# Substitutions in a nanobody against rabbit CD86

The surface this nanobody covers lies on the Ig-like V-type domain of rabbit CD86. It is a face of β-strands rich in aromatic side chains, bordered by a charged loop and a short helix.

Target sequence: NKTADLPCQFTNSQSRSLSELVVFWQDQERLVLYELFLGREKPDNVDPKYIGRTSFDQESWNLQLHNVQIKDKGVYQCFVHHRGAKGLVPIYQMN

Starting nanobody: QVQLVESGGGSVQAGGSLRLSCAASGKISSNIDFGWFRQAPGKEREGVAALYSGEGRTYYADSVKGRFTVSLDNAKNTVYLQMNSLKPEDTALYYCAATLNGLALRYWDYFADYWGQGTQVTVSA

Computed backbone of the complex, before any changes:
Amino acid sequence: NKTADLPCQFTNSQSRSLSELVVFWQDQERLVLYELFLGREKPDNVDPKYIGRTSFDQESWNLQLHNVQIKDKGVYQCFVHHRGAKGLVPIYQMN
Amino acid sequence: QVQLVESGGGSVQAGGSLRLSCAASGKISSNIDFGWFRQAPGKEREGVAALYSGEGRTYYADSVKGRFTVSLDNAKNTVYLQMNSLKPEDTALYYCAATLNGLALRYWDYFADYWGQGTQVTVSA
């Protein structure tokens, strides 16, 4: 039962509330693992293969992917958007 | 700056085919992604197909998979949507969109950089 950490290297320098942000993770096939839409989890966009497999830590901005399998190997990206602007796009690789 | 102009819409009976065109002009990066959206009356605009150019990959919504094909003519900077086996449910205003932001097609309605004006497709029973 393995869990991988997918950090989001976003610096909230303007101390913005999560209610002002859209945060989501994509895998290398552009399938969505998790989305936080203006402070609320939004599972509608999450790909079925990731439903029930993620946990988001708001303090660390770390997304955990649970029950990791070999097929989960690849590059993952976090996107952070504030109203009218595009946030940082970190790249993370998981084996 | 990129400008997108759609054409090729029209009326067709169910089972028929249409090919939509999206002529792109302006400063076009080789990594630009193209996509097609549609909006039926009273419904939200939905992503239909995407060409993720930097990756050489295509994406199709489940509702059109196997019936629609997206392609690009690099010499003409024109994106096509070949629509076969059309159904009345495909009736909608079809939009071409383009972006450099690397996002999945479902996020383009909110985040895509460029949009065309749309072309109407009507499929009668």
């Amino acid at each position: 039962n393995k869990t991988a950490d997918l950090p989001c290297q976003f610096t909230n320098s303007q101390s913005r509330s999560l209610s002002e942000l859209v945060v989501f993770w994509q895998d290398q096939e552009r399938l969505v693992l998790y989305e936080l839409f203006l402070g609320r989890e939004k599972p509608d966009n999450v790909d079925p293969k990731y439903i029930g497999r993620t946990s988001f830590d708001q303090e660390s901005w770390n997304l955990q992917l649970h029950n990791v399998q070999i097929k989960d190997k690849g590059v993952y990206q976090c996107f952070v958007h504030h109203r009218g602007a595009k946030g940082l796009v970190p790249i993370y690789q998981m084996n | 700056q990129v400008q997108l102009v759609e054409s090729g819409g029209g009326s067709v009976q169910a089972g028929g085919s249409l090919r939509l065109s999206c002529a792109a002009s302006g400063k076009i990066s080789s990594n630009i992604d193209f996509g097609w959206f549609r909006q039926a009356p009273g419904k939200e605009r939905e992503g239909v197909a995407a060409l993720y150019s930097g990756e050489g990959r295509t994406y199709y919504a489940d509702s059109v998979k196997g019936r629609f094909t997206v392609s690009l003519d690099n010499a003409k900077n024109t994106v096509y949507l070949q629509m076969n086996s059309l159904k009345p449910e495909d009736t909608a205003l079809y939009y071409c969109a383009a972006t450099l932001n690397g996002l999945a097609l479902r996020y383009w309605d909110y985040f895509a950089d460029y949009w065309g004006q749309g072309t109407q497709v009507t499929v009668s029973a």

Numbering runs sequentially along each chain, without an antibody scheme. All structures and outcomes here come from prediction, not measurement. Each round modifies the parent, the best binder so far, and substitutions carry forward only where stated.

## Round 1: p.Gly102Arg and p.Arg106Tyr

In the binder's CDR3, the Gly102 backbone hydrogen-bonds to target Gln26, while Arg106 rests against target Asn45 and bonds to its backbone. Bearing these substitutions, the binder is predicted to bind less strongly. No reliable pose emerges. Arginine at 102 might be repelled by target Arg30, but either change could be responsible.

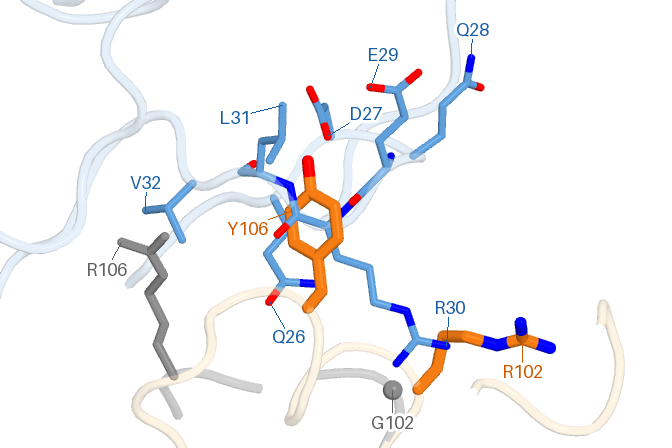
p.Gly102Arg and p.Arg106Tyr overlaid on the parent's pose near target Gln26 and Arg30, with old side chains gray, new ones orange and target residues blue. Dashes in these pictures mark polar contacts in a single prediction; the description keeps to bonds found in a majority of the models.

## Round 2: p.Tyr52Phe

Binder Tyr52, in CDR2, lies against target Arg30. This variant is predicted to bind less tightly than the parent. Its placement is uncertain, and the contacts do not explain why removing a hydroxyl matters.

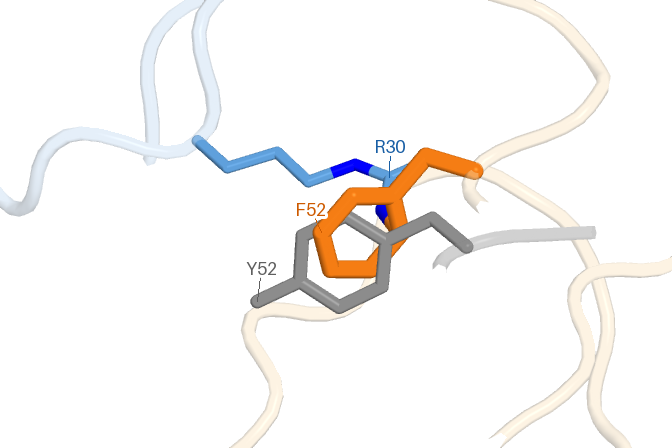
p.Tyr52Phe beside target Arg30.

## Round 3: p.Leu103Lys and p.Tyr107Ile

Binder Leu103 touches target Phe24 and Phe79, and its backbone bonds to Arg30. Binder Tyr107 contacts target Phe24 and Val32 and hydrogen-bonds to Glu35. When both are replaced, the modelled complex is weaker, with no dependable pose. Burying a charge among aromatic rings or losing the tyrosine could each be costly.

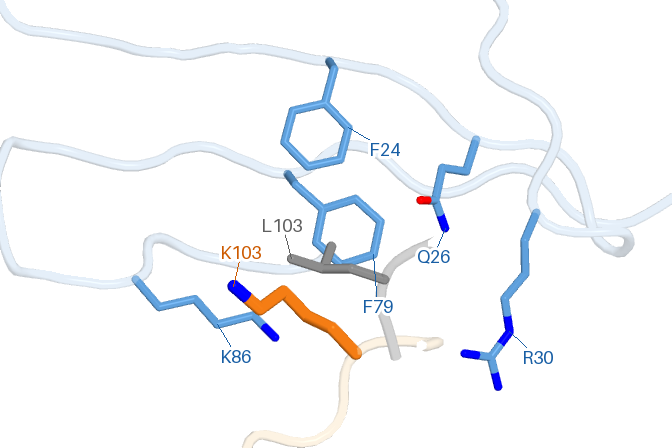
p.Leu103Lys superimposed on the parent's pose near target Phe24 and Phe79.

## Round 4: p.Gly102Trp and p.Leu103Asn

These binder positions provide the bond to target Gln26 and the packing against Phe24 and Phe79. The pair reduces predicted binding and leaves the pose unresolved. Tryptophan may crowd the loop, while polar asparagine is a poor substitute for leucine against rings.

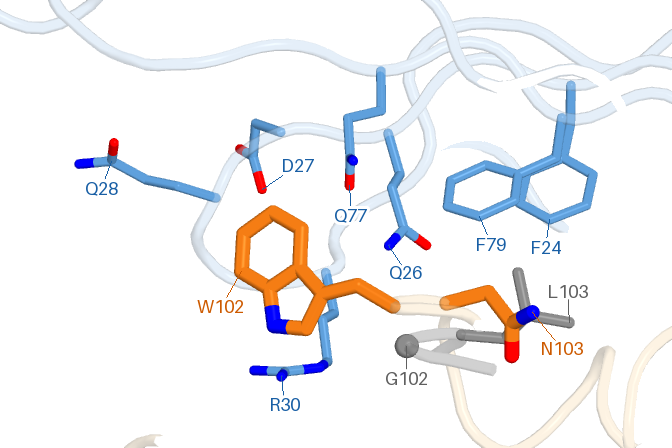
p.Gly102Trp and p.Leu103Asn near target Phe24, Gln26 and Phe79.

## Round 5: p.Asp33Trp and p.Tyr52Ser

Binder Asp33, in CDR1, forms a salt bridge with target Arg30, which Tyr52 also touches. With these substitutions, the binder is expected to bind less strongly. It finds no convincing orientation, perhaps because two partners of Arg30 change at once.

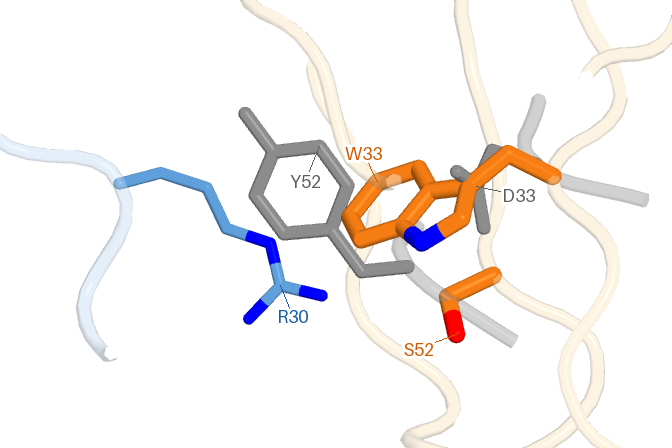
p.Asp33Trp and p.Tyr52Ser around target Arg30.

## Round 6: p.Tyr52Trp and p.Phe111Leu

Binder Tyr52 meets target Arg30, and Phe111 in CDR3 meets target Phe24 and His81. The variant is predicted to bind less tightly than the parent, and its pose is unreliable. Added bulk at 52 or the missing ring at 111 could account for this.

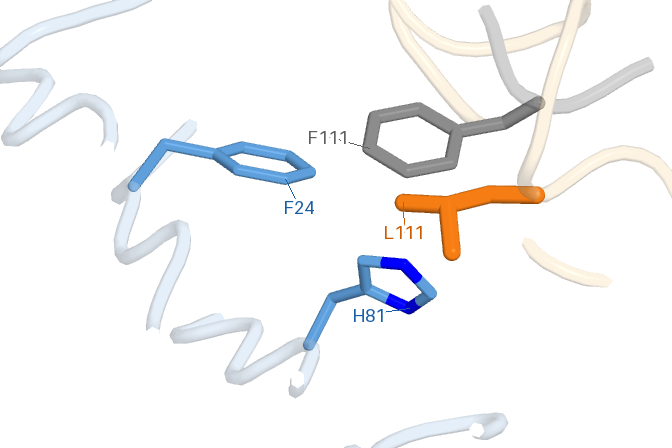
p.Phe111Leu beside target Phe24 and His81.

## Round 7: p.Gly102Ser and p.Ala104Val

Both binder residues bond to target Gln26 through their backbones, and Ala104 also touches Arg30. When they are replaced, the modelled complex is about as tight as before.

Both Gln26 bonds persist. Ser102 adds a hydrogen bond to target Arg30, while binder Tyr110 and Phe111 reach target His81 and Phe79, respectively. However, Arg30 loses its contacts with binder positions 33, 103 and 104, and Leu103 leaves target Phe24. Gains and losses seem to cancel, and the parent stays.

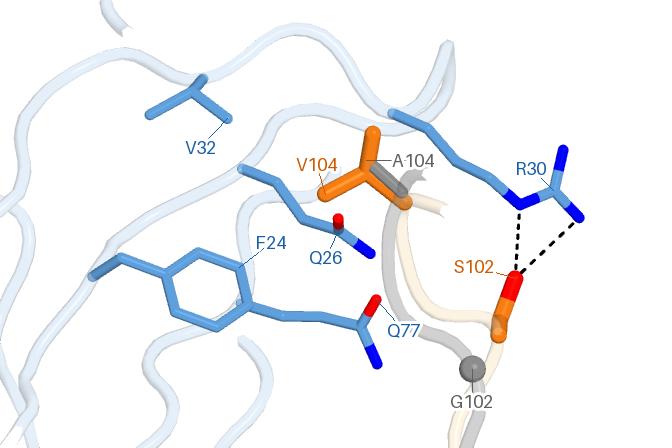
p.Gly102Ser and p.Ala104Val near target Gln26 and Arg30.

## Round 8: p.Asp33Phe and p.Leu103Lys

Binder Asp33 pairs with target Arg30, and Leu103 sits against target Phe24 and Phe79. These substitutions lower predicted binding, and no trustworthy pose results. Lysine again may suit the rings poorly, though the acid is removed too.

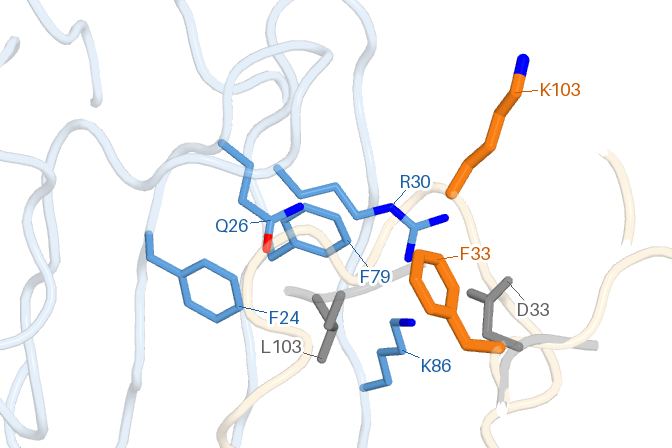
p.Leu103Lys and p.Asp33Phe overlaid on the parent's pose near target Phe24, Arg30 and Phe79.

## Round 9: p.Asp33Leu and p.Arg106Met

Binder Asp33 and Arg106 make polar contacts with target Arg30 and Asn45, respectively. Carrying both substitutions, the binder is predicted to bind less strongly. Its pose is uncertain, plausibly because neither hydrophobic replacement can reproduce those bonds.

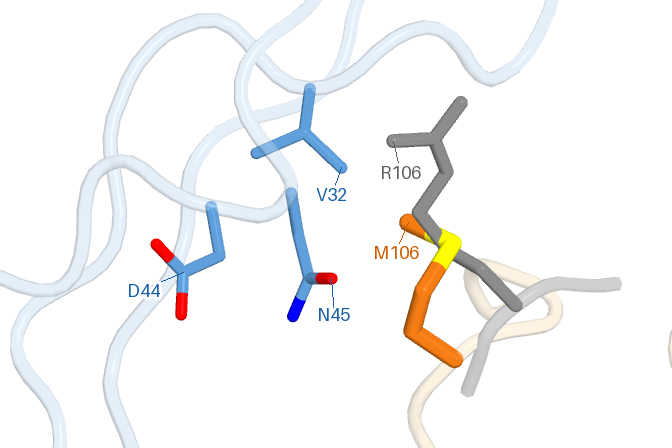
p.Arg106Met near target Asp44 and Asn45.

## Round 10: p.Tyr107Asp

Binder Tyr107 lies against target Phe24 and Val32 and bonds to Glu35. This variant is expected to bind less tightly than the parent, and cannot be placed confidently. Aspartate probably both forfeits the ring's packing and repels Glu35.

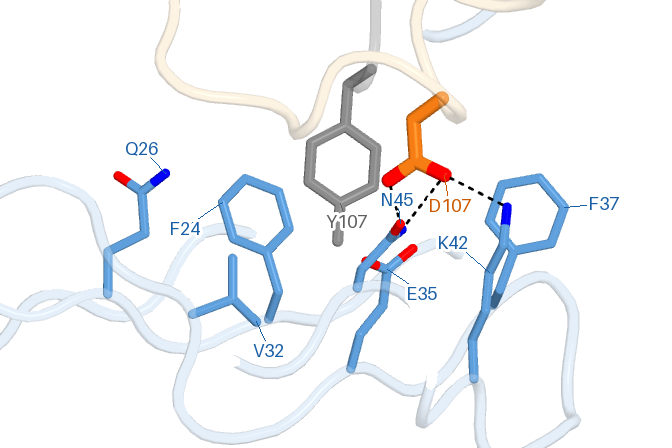
p.Tyr107Asp among target Phe24, Val32 and Glu35.

## Round 11: p.Tyr52Asn

Binder Tyr52 leans on target Arg30. When asparagine is introduced, the modelled complex is essentially no different in strength.

Asn52 only grazes Arg30, but binder Tyr59 now packs and hydrogen-bonds there, and Asn101 reaches target Phe79. Binder Glu55 loses its salt bridge to Arg30, and Leu103 leaves target Phe24. Tyr59 may compensate, though why phenylalanine fares worse remains unexplained. The parent is retained.

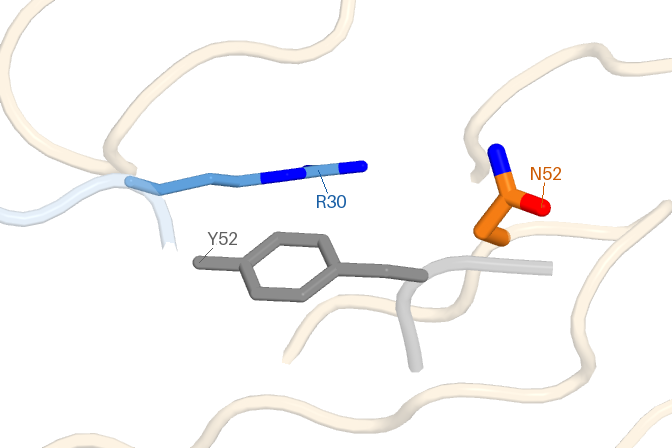
p.Tyr52Asn next to target Arg30.

## Round 12: p.Arg106Asn

Binder Arg106 contacts target Asn45 and bonds to its backbone. The substitution leaves predicted binding about the same.

Asn106 still touches and hydrogen-bonds to Asn45, suggesting that a neutral polar group suffices. Binder Tyr59 gains target Glu29 and Tyr110 gains target Val22 and His81, while Leu103 loses target Phe24 and Arg30. The parent is unchanged.

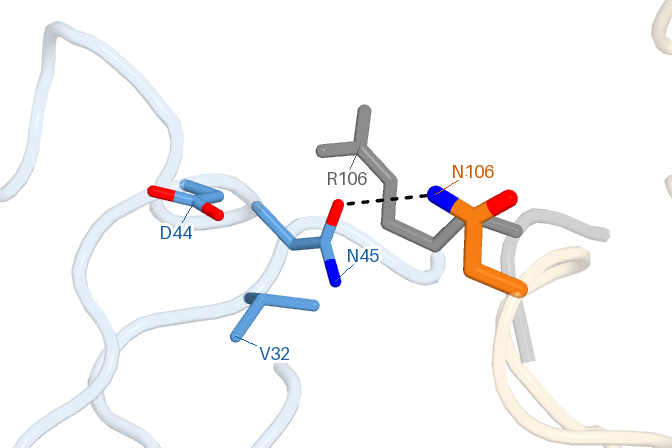
p.Arg106Asn near target Asp44 and Asn45.

## Round 13: p.Ala104Tyr

Binder Ala104 touches target Arg30 and bonds to Gln26 through its backbone. Bearing tyrosine here, the binder is predicted to bind less strongly. No credible pose appears, probably because the site cannot hold so large a ring.

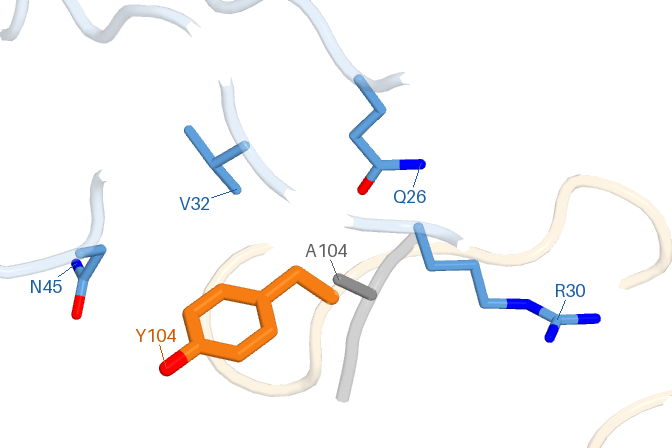
p.Ala104Tyr near target Gln26, Arg30 and Val32.

## Round 14: p.Gly102Met

Binder Gly102 contributes a backbone bond to target Gln26. The variant is predicted to bind less tightly than the parent, with an unsettled pose. Since serine is accommodated, this single change suggests that long side chains fit poorly.

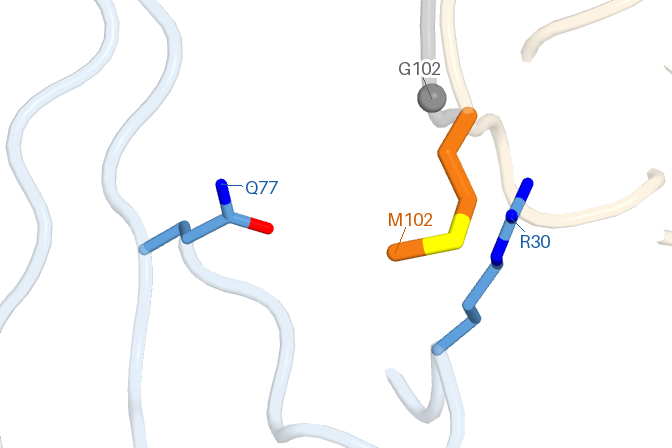
p.Gly102Met superimposed on the parent's pose near target Arg30 and Gln77.

## Round 15: p.Gly102Ser and p.Leu103Ile

Binder Gly102 bonds to target Gln26, while Leu103 contacts target Phe24, Phe79 and Arg30. When both substitutions are introduced, the modelled complex is tighter, and this becomes the parent.

Ser102 keeps the Gln26 bond and adds one to Arg30, whereas Ile103 retains only Phe79. Binder Tyr110 packs against and bonds to target His81, Phe111 gains Phe79, and Asp33 loses its salt bridge. Round 7 shares these shifts elsewhere, so serine may drive them, but neither substitution can take sole credit for the gain.

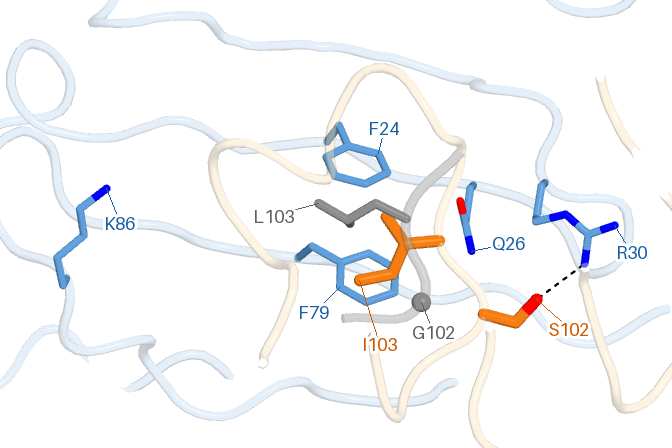
p.Leu103Ile and p.Gly102Ser near target Phe24, Gln26, Arg30 and Phe79.

## Round 16: p.Glu55Asp and p.Asn101Leu

Binder Glu55, in CDR2, forms a salt bridge with target Arg30, while Asn101 in CDR3 has no steady target contact. The pair boosts predicted binding and is carried forward.

The shorter Asp55 keeps the bridge, Leu101 still lacks a steady partner, and binder Ile103 gains target Phe24. The loop may sit more snugly, but the contacts do not reveal which substitution helps.

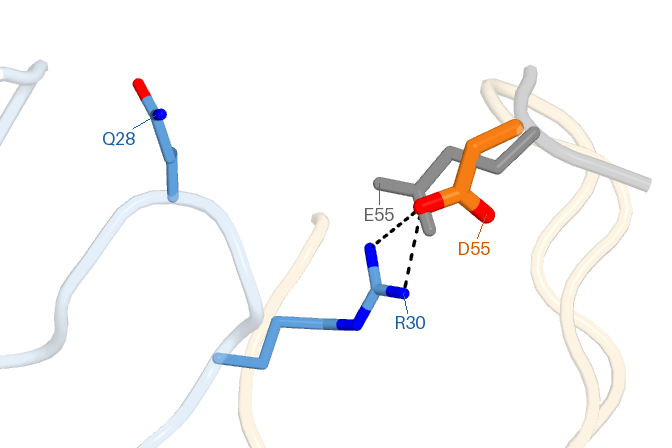
p.Glu55Asp near target Gln28 and Arg30.

## Round 17: p.Ala104Pro

In this parent, binder Ala104 makes just a backbone bond to target Gln26. With proline here, the binder is predicted to bind more strongly, and it becomes the parent.

Proline has no backbone NH, and the bond disappears, but its ring fits against target Phe24 and Arg30. Binder Leu101 reaches target Phe79, Arg106 shifts its bond to the backbone of target Asn45, and Arg57 approaches the like-charged target Arg30. Compact packing and a stiffer loop likely outweigh the costs.

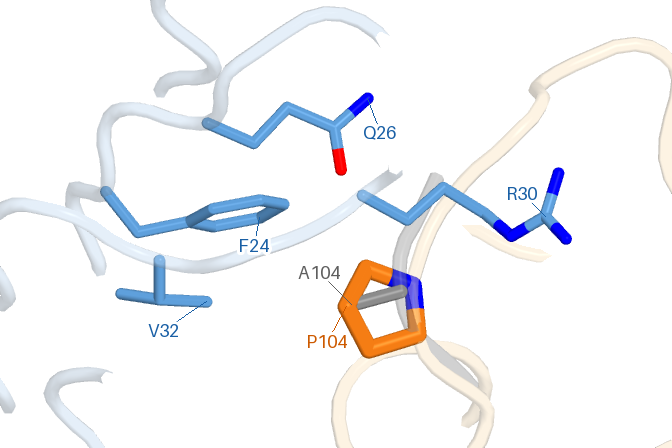
p.Ala104Pro among target Phe24, Gln26 and Arg30.

## Round 18: p.Ser102Phe and p.Phe111Val

Binder Ser102 bonds to target Gln26 and Arg30, and Phe111 now spans target Phe24, Phe79, Val80 and His81. This variant is predicted to bind far less tightly than the parent.

Phe102 keeps the Gln26 bond but merely rests against Arg30, and Val111 reaches only His81. Binder Leu101 and Pro104 lose target Phe79 and Phe24, respectively. The hydrophobic cluster appears to loosen, and either substitution may contribute.

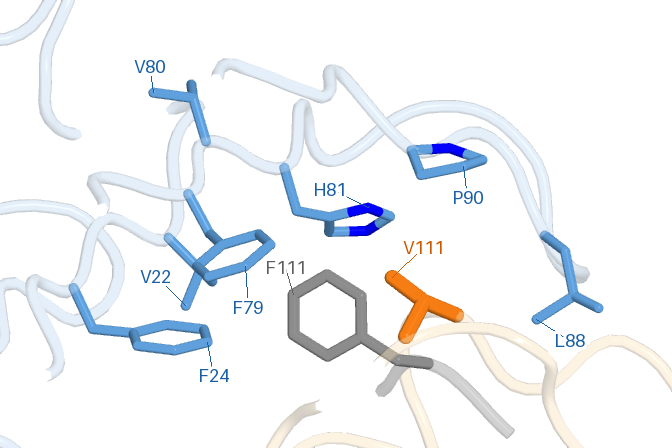
p.Phe111Val near target Phe24, Phe79, Val80 and His81.

## Round 19: p.Tyr110Lys and p.Phe111Ile

Binder Tyr110 covers target Val22, Phe37 and His81, with a backbone bond to His81, while Phe111 spans the neighbouring patch. When both are replaced, the modelled complex is far weaker.

Lys110 scarcely brushes His81, Ile111 keeps only His81, and binder Leu101 loses target Phe79. Neither replacement seems able to cover the strands as the rings do.

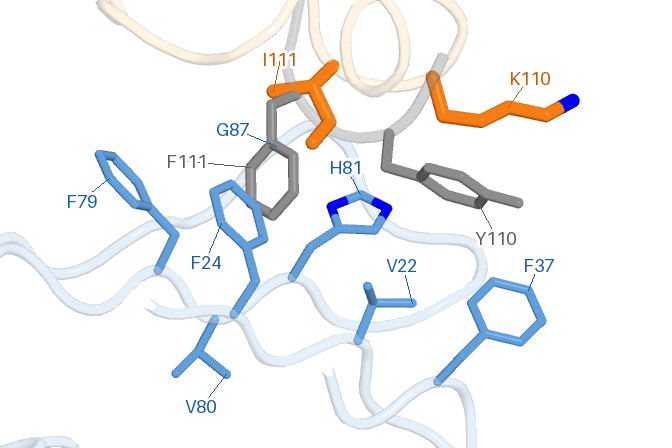
p.Phe111Ile and p.Tyr110Lys near target Val22, Phe24, Phe37 and His81.

## The resulting design

The best design comes from round 17 and carries p.Glu55Asp, p.Asn101Leu, p.Gly102Ser, p.Leu103Ile and p.Ala104Pro. Its interface is confidently modelled, and it is predicted to bind far better than the start.

Final sequence: QVQLVESGGGSVQAGGSLRLSCAASGKISSNIDFGWFRQAPGKEREGVAALYSGDGRTYYADSVKGRFTVSLDNAKNTVYLQMNSLKPEDTALYYCAATLLSIPLRYWDYFADYWGQGTQVTVSA

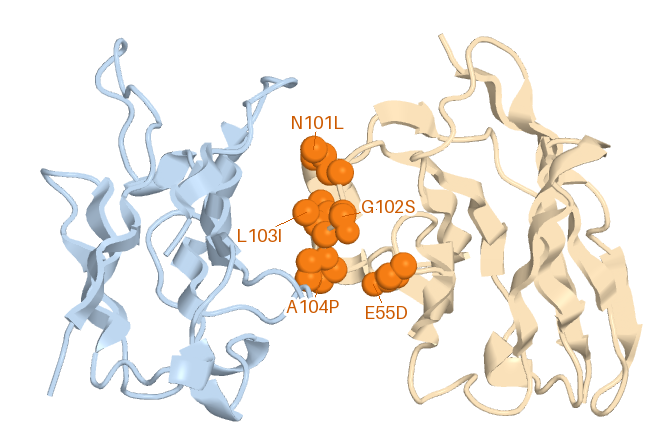
The whole final complex, with the target pale blue, the binder pale orange and the changed side chains as orange spheres.

## What this target wants

The predictions favor a hydrophobic CDR3 spread over target Phe24, Phe79 and His81. Binder Tyr107, Tyr110 and Phe111 supply broad rings, with Tyr107 also bonding to target Glu35, while Leu101, Ile103 and Pro104 fill in beside them. Position 102 appears to need a small residue such as serine, and 104 a compact one, preferably proline.

At the rim, the models favor polar partners: binder Asp55 and Ser102 for target Arg30, Arg57 for target Glu29, and arginine or asparagine at 106 for target Asn45. Tyrosine or asparagine serves at binder position 52.

The predictions argue against bulk at binder positions 102 and 104, an acid at 107 and phenylalanine at 52. On evidence from paired substitutions only, they also disfavor polar residues at 103, hydrophobic ones at 33, and losing the rings at 110 and 111.